# Side-chain swaps in a nanobody against a DUF493 protein

The target was a DUF493 domain-containing protein from Flavobacteriales.

Target sequence: MEEFEGLKVQLEQTDFPQVYFFKFIVPNKNDNVARVSALYSSDTQVQMKPSSSGKFISMSAKQVMLSADEIISIYKKASAIEGIISL

Starting nanobody, numbered sequentially along the chain: DVQLVESGGGLVQAGGSLGLSCAASGTFSSDYIMGWYRQAPGKQREMVATSGRTGIKRYADSAKGRFTISRDNAKNTVYLQMNSLKPEDTAVYYCNYGDEDNIDEGAGYWGQGTQVTVSS

All structures and binding effects described here were predicted by computation, not measured.

## Y32->N and R58->K

The first step, Y32->N with R58->K, was favored by the calculation and became the reference, the design to beat. In CDR1, tyrosine and asparagine alike only grazed target L87. In CDR2, the lysine gave up the arginine's salt bridge to target E3, while binder E100 settled against target K23. These contacts did not readily explain the gain.

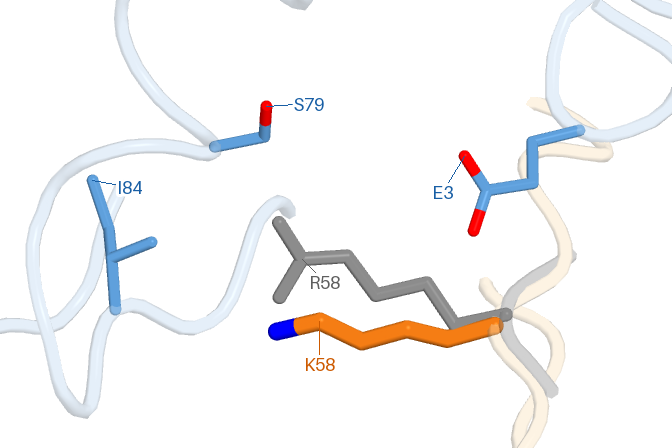
R58->K near target E3, S79 and I84, with the old side chain gray, the new one orange and target residues blue. Only one of the repeated predictions is pictured each time, with dashes for its possible hydrogen bonds; the description keeps to bonds found in a majority of the models.

## R53->D and Y59->R

With R53->D and Y59->R in CDR2, predicted affinity decreased sharply, and the complex could not be modelled reliably. Binder R53 had hydrogen-bonded to the backbone of L87, the target's last residue, whereas Y59 had merely brushed target E2 and E3. An aspartate near the negatively charged chain end may have been repelled, though either swap could have been responsible.

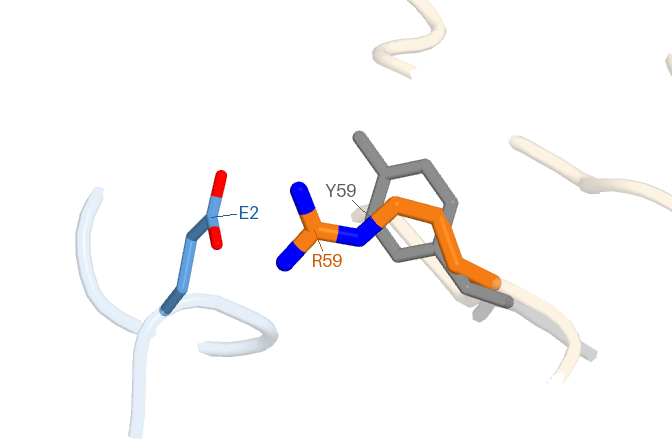
Y59->R beside target E2, with the variant laid onto the earlier design's pose.

## D31->W and G55->N

Next came D31->W and G55->N, which were computed to be favorable and carried forward. Position 31 in CDR1 traded a salt bridge with target K23 for an indole ring lying against target F21, K23 and L87. Burying that largely nonpolar patch plausibly helped. CDR2 shifted too: N55 met target G6, R53 leaned on target L87, and T54 reached target Y75.

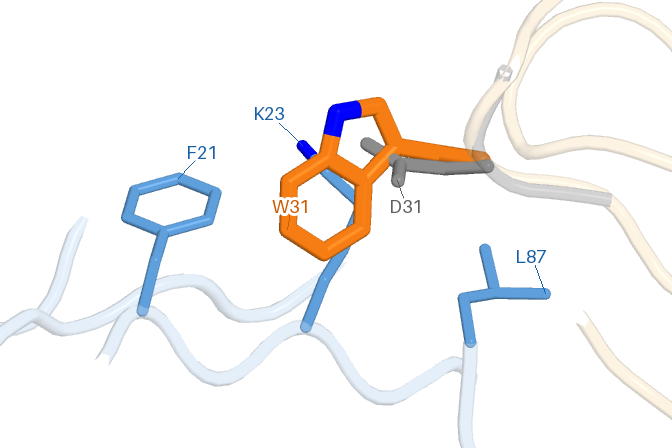
D31->W with target F21, K23 and L87.

## N32->G and I103->Y

The calculation strongly disfavored N32->G with I103->Y. In CDR3, the tyrosine kept the isoleucine's contact with target F56 but exchanged target I85 for I25. Glycine 32 lost its light touch on target L87, and binder R53 and D104 lost hydrogen bonds to the target backbone. A bulkier ring or a looser CDR1 might have unsettled the fit.

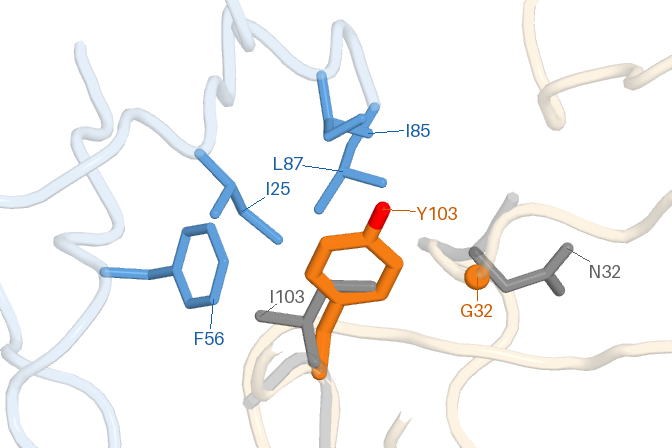
I103->Y and N32->G with target I25, F56, I85 and L87.

## I33->V and E105->I

Predicted affinity was essentially unchanged by I33->V and E105->I, so the reference stayed. Valine in CDR1, a carbon shorter than isoleucine, still rested against target I85 and L87. Position 105 in CDR3 made no lasting contact as either residue, consistent with the flat result.

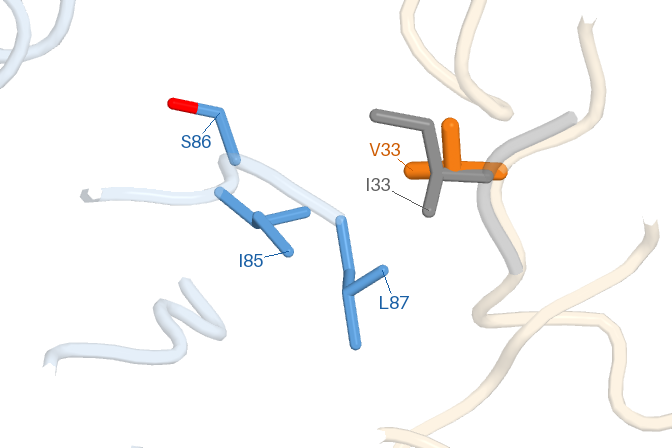
I33->V beside target I85, S86 and L87.

## I56->F and K58->Y

Two aromatic swaps in CDR2, I56->F and K58->Y, were computed to be highly unfavorable, leaving no trustworthy binding geometry. In the reference, I56 nestled among target E3, F4, L7 and Y75, and K58 hydrogen-bonded to the backbone of target I84. The rings may have been too large for those spaces.

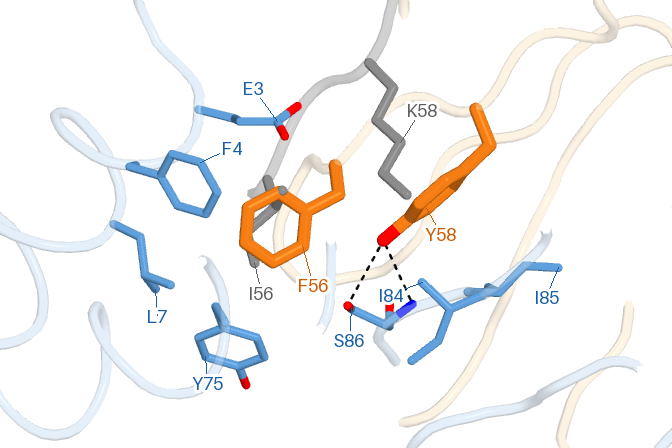
I56->F and K58->Y with target E3, F4, L7, Y75, I84, I85 and S86.

## W31->S and E100->I

For W31->S with E100->I, predicted affinity decreased steeply, and the nanobody's placement became uncertain. Serine removed the ring that had covered target F21, K23 and L87. Isoleucine in CDR3 removed the carboxylate that had paired with target K23 and hydrogen-bonded to target S58. Losing both partners of K23 together was probably costly.

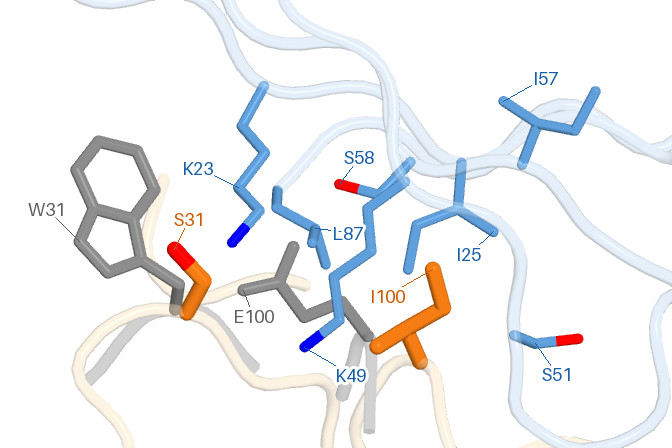
E100->I and W31->S with target K23, I25, K49, S51, I57, S58 and L87.

## K58->S and E100->L

The pair K58->S and E100->L was disfavored by the calculation. Leucine found company in target I25, K49, S51 and S58, but could not replace the glutamate's salt bridge or hydrogen bond. Serine 58 lost the bond to target I84, and binder I33 and R53 lost their hold on target L87. A new backbone bond between binder Y59 and target M1 evidently did not compensate.

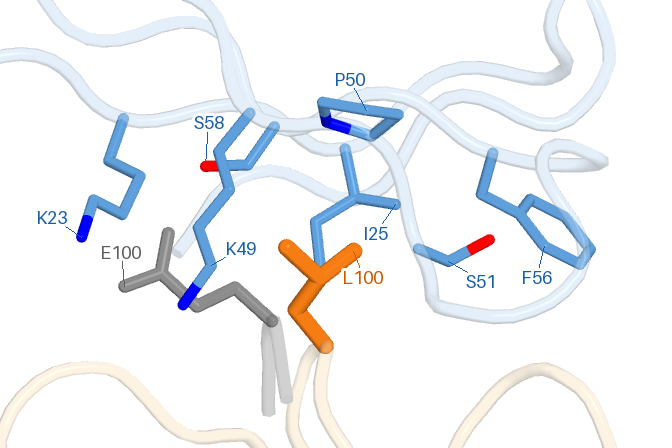
E100->L among target K23, I25, K49, P50, S51, F56 and S58.

## R53->L and K57->F

A large decrease in predicted affinity followed R53->L and K57->F. Phenylalanine 57 preserved the main-chain hydrogen bond to target E3, which needs no particular side chain. Leucine 53, however, lost the arginine's grip on target L87. That made position 53 the likelier culprit, although the swaps were not separated.

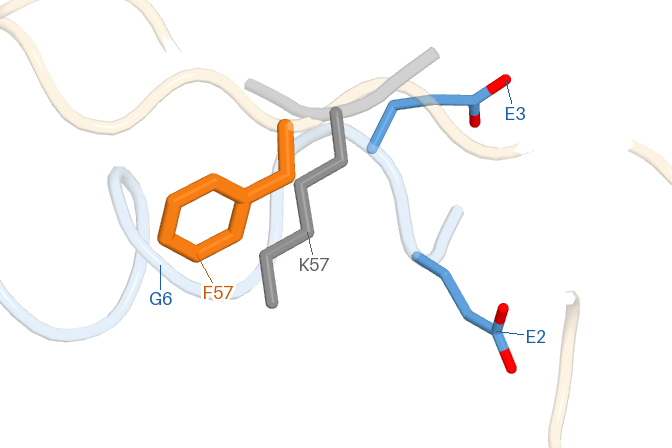
K57->F near target E2, E3 and G6.

## R53->F and D101->L

Combining R53->F with D101->L was computed to be unfavorable. Neither new side chain engaged the target, so the arginine's bond to target L87 and the CDR3 aspartate's salt bridge to target K49 both vanished. Binder T54 left target Y75 and took over bonding to L87, perhaps softening the loss.

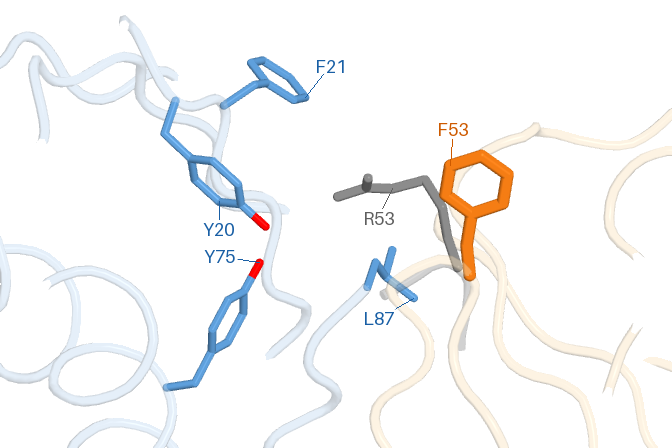
R53->F with target Y20, F21, Y75 and L87.

## T54->Y and D104->E

Predicted affinity decreased with T54->Y and D104->E. The CDR2 tyrosine reached target L7 and Y20 in place of Y75. In CDR3, glutamate still hydrogen-bonded to target S51 and S53 but missed the backbone of S53, suggesting that the shorter aspartate fitted this loop better. Binder I103 also lost target F56, and R53 lost its bond to target L87.

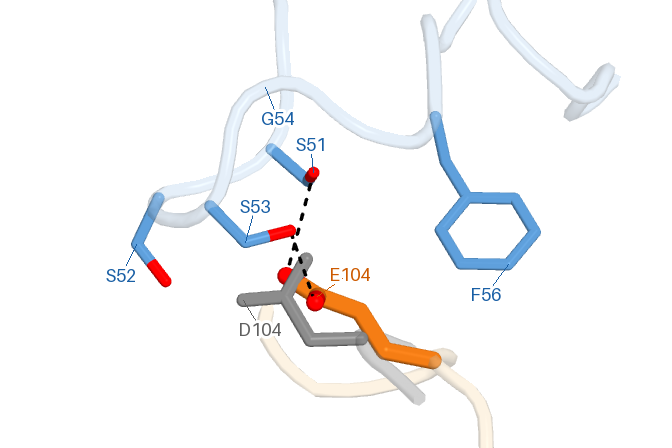
D104->E beside target S51, S52, S53, G54 and F56.

## N55->G and K57->I

The calculation favored N55->G with K57->I, and this design became the reference. The restored glycine sat lightly against target E3, G6, L7 and Q10, while isoleucine kept the backbone bond to target E3. Around them, binder T54 gained a hydrogen bond to target Q10, K58 met target E2, and Y59 bonded backbone to backbone with target M1. Isoleucine suits extended chains and may have helped CDR2 line up with the target's first strand.

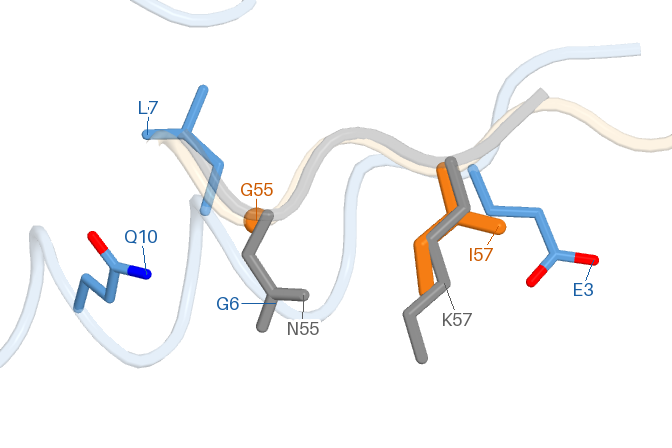
N55->G and K57->I with target E3, G6, L7 and Q10.

## I33->V and I57->L

The conservative swaps I33->V and I57->L were disfavored by the calculation. Valine still touched target I85 and L87, and leucine still bonded to target E3, but the newly gained contacts with target M1, E2 and Q10 disappeared. Since I33->V had appeared harmless earlier, suspicion fell on leucine, which lacks isoleucine's branch next to the backbone.

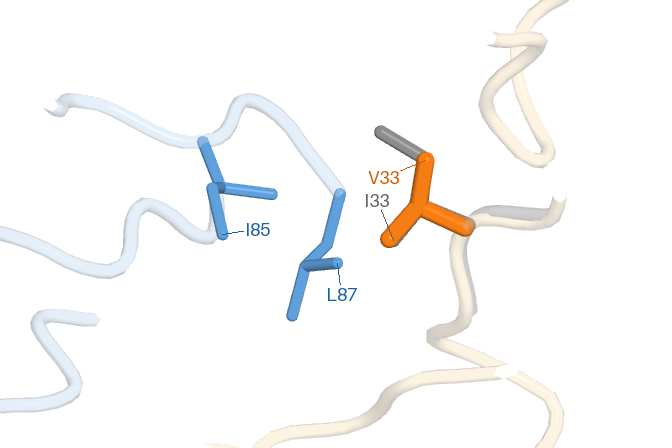
I33->V beside target I85 and L87.

## I33->V and G98->L

Paired with G98->L, I33->V gave an increase in predicted affinity, and both swaps entered the reference. Glycine 98 in CDR3 had made no persistent contact, whereas leucine lay against target I85. Valine 33 now only skimmed target I85, S86 and L87, and binder E100 replaced I103 against target I25. The leucine probably filled a hydrophobic gap, possibly with room made by the smaller valine.

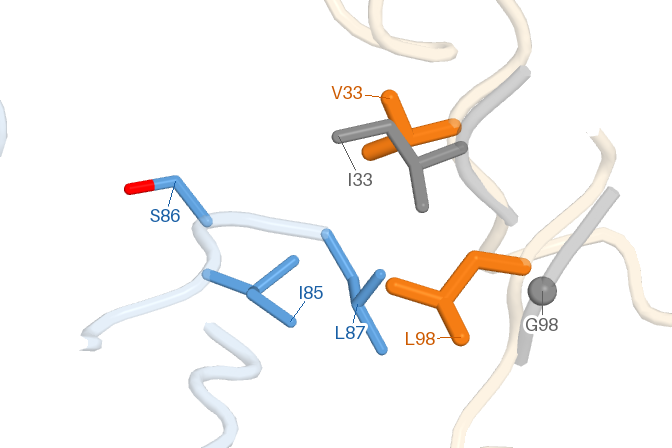
I33->V and G98->L with target I85, S86 and L87.

## G52->S and I103->T

The step combining G52->S and I103->T was computed to be strongly unfavorable. Serine in CDR2 came close to target S86 and L87, where glycine had made no regular contact. Threonine kept target F56 and added I25, while binder Y59 lost its bond to target M1. Crowding at 52 or a hydroxyl in nonpolar surroundings at 103 might have hurt, but the contacts left the size of the drop unexplained.

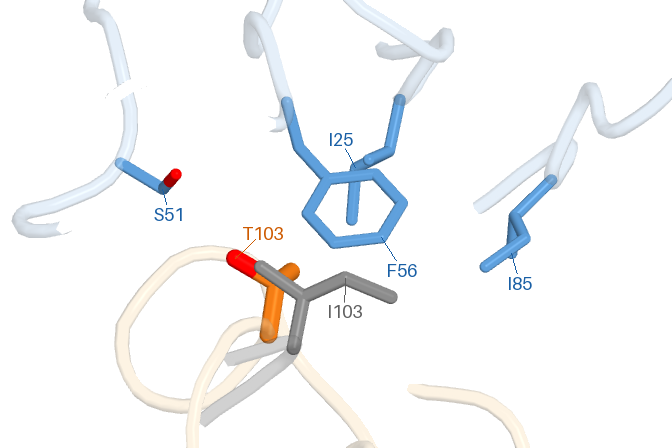
I103->T with target I25, S51, F56 and I85.

## I57->L and D104->T

With I57->L and D104->T, predicted affinity decreased greatly. Threonine lost the aspartate's hydrogen bonds to target S51, S52 and S53. Leucine again kept its bond to target E3 while its neighbors let go of target M1 and E2. Both edges of the interface seemed weakened, despite a new salt bridge between binder E105 and target K55.

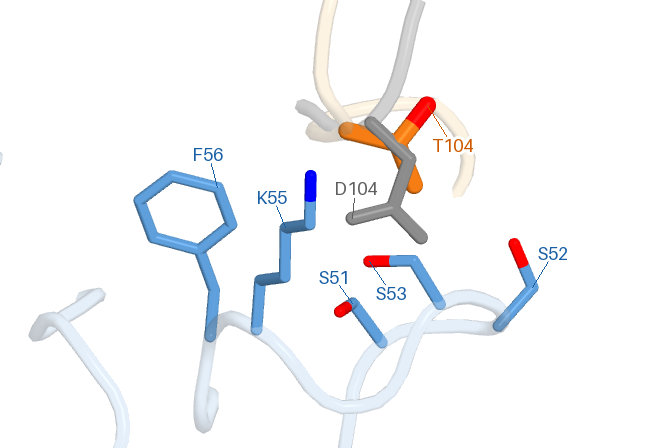
D104->T near target S51, S52, S53, K55 and F56.

## I56->V and L98->P

The calculation heavily disfavored I56->V with L98->P. Valine retained target F4 and Y75 but no longer reached L7. Proline abandoned target I85, and binder E100 slipped off target I25. Both swaps removed hydrophobic contact, and proline may also have distorted CDR3.

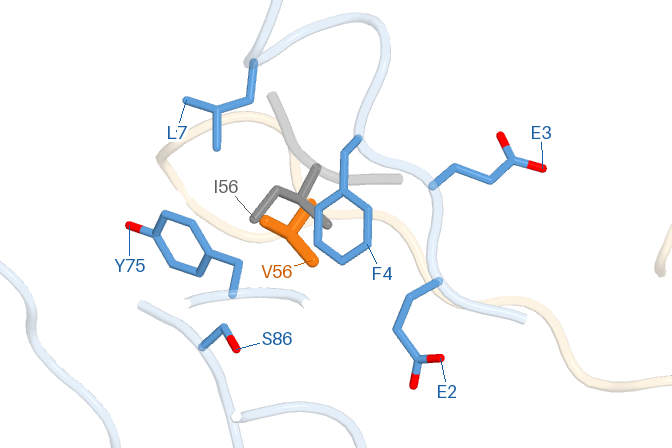
I56->V among target E2, E3, F4, L7, Y75 and S86.

## I56->F and L98->V

I56->F and L98->V were computed to be very unfavorable. Phenylalanine kept target F4 and Y75 and added E2 and S86, yet it too missed L7. Valine 98 only brushed target I85 and L87, and binder E100 lay less closely against target K23. Shape seemingly mattered as much as hydrophobicity.

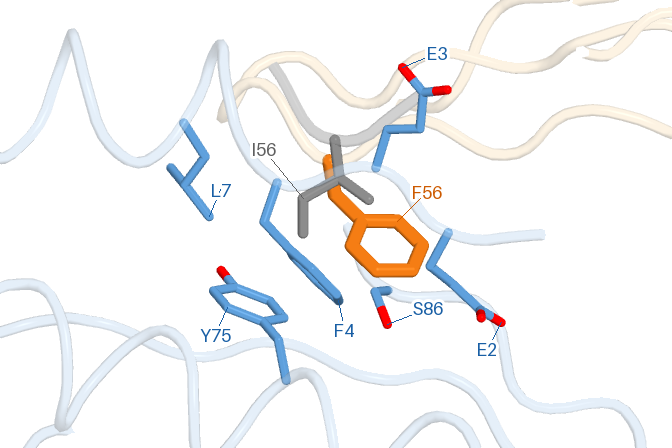
I56->F among target E2, E3, F4, L7, Y75 and S86.

## The resulting design

The best design came from the I33->V and G98->L step and also carried D31->W, Y32->N, K57->I and R58->K. Its predicted affinity increased greatly over the start, and its interface was modelled with confidence.

Final sequence: DVQLVESGGGLVQAGGSLGLSCAASGTFSSWNVMGWYRQAPGKQREMVATSGRTGIIKYADSAKGRFTISRDNAKNTVYLQMNSLKPEDTAVYYCNYLDEDNIDEGAGYWGQGTQVTVSS

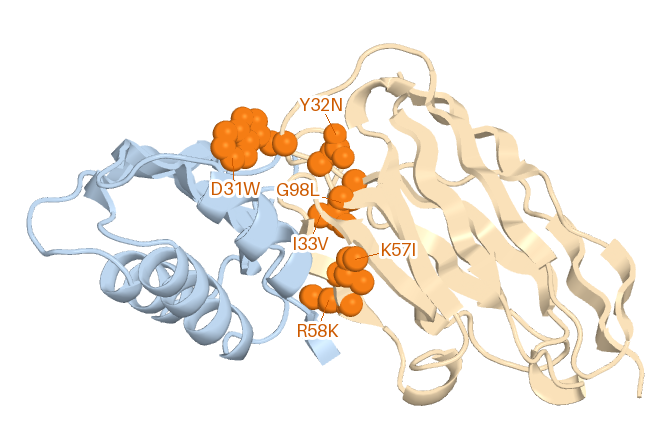
The final complex, with the target pale blue, the binder pale orange and side chains that differ from the start as orange spheres.

## What this target wants

Swaps always came in pairs, so preferences at single positions remained inferences. The predictions favored well-fitted hydrophobic side chains on the binder: tryptophan at 31 over target F21, K23 and L87, isoleucine at 56 against target F4, L7 and Y75, leucine at 98 on target I85, and isoleucine at 103 on target F56.

They also favored carboxylates in CDR3, with E100 facing target K23 and S58, D101 facing target K49, and D104 holding the target's serine loop at 51 to 53. In CDR2, they preferred backbone pairing with target M1 and E3, supported by isoleucine at 57 and accompanied by a salt bridge from K58 to target E2.

The calculation disfavored designs that replaced binder R53, G52 or those carboxylates, resized I56 or I103, shortened L98, or put leucine at 57. Added hydrophobic bulk was favored where it met a nonpolar patch, but not where it cost a well-placed polar bond in CDR2 or CDR3.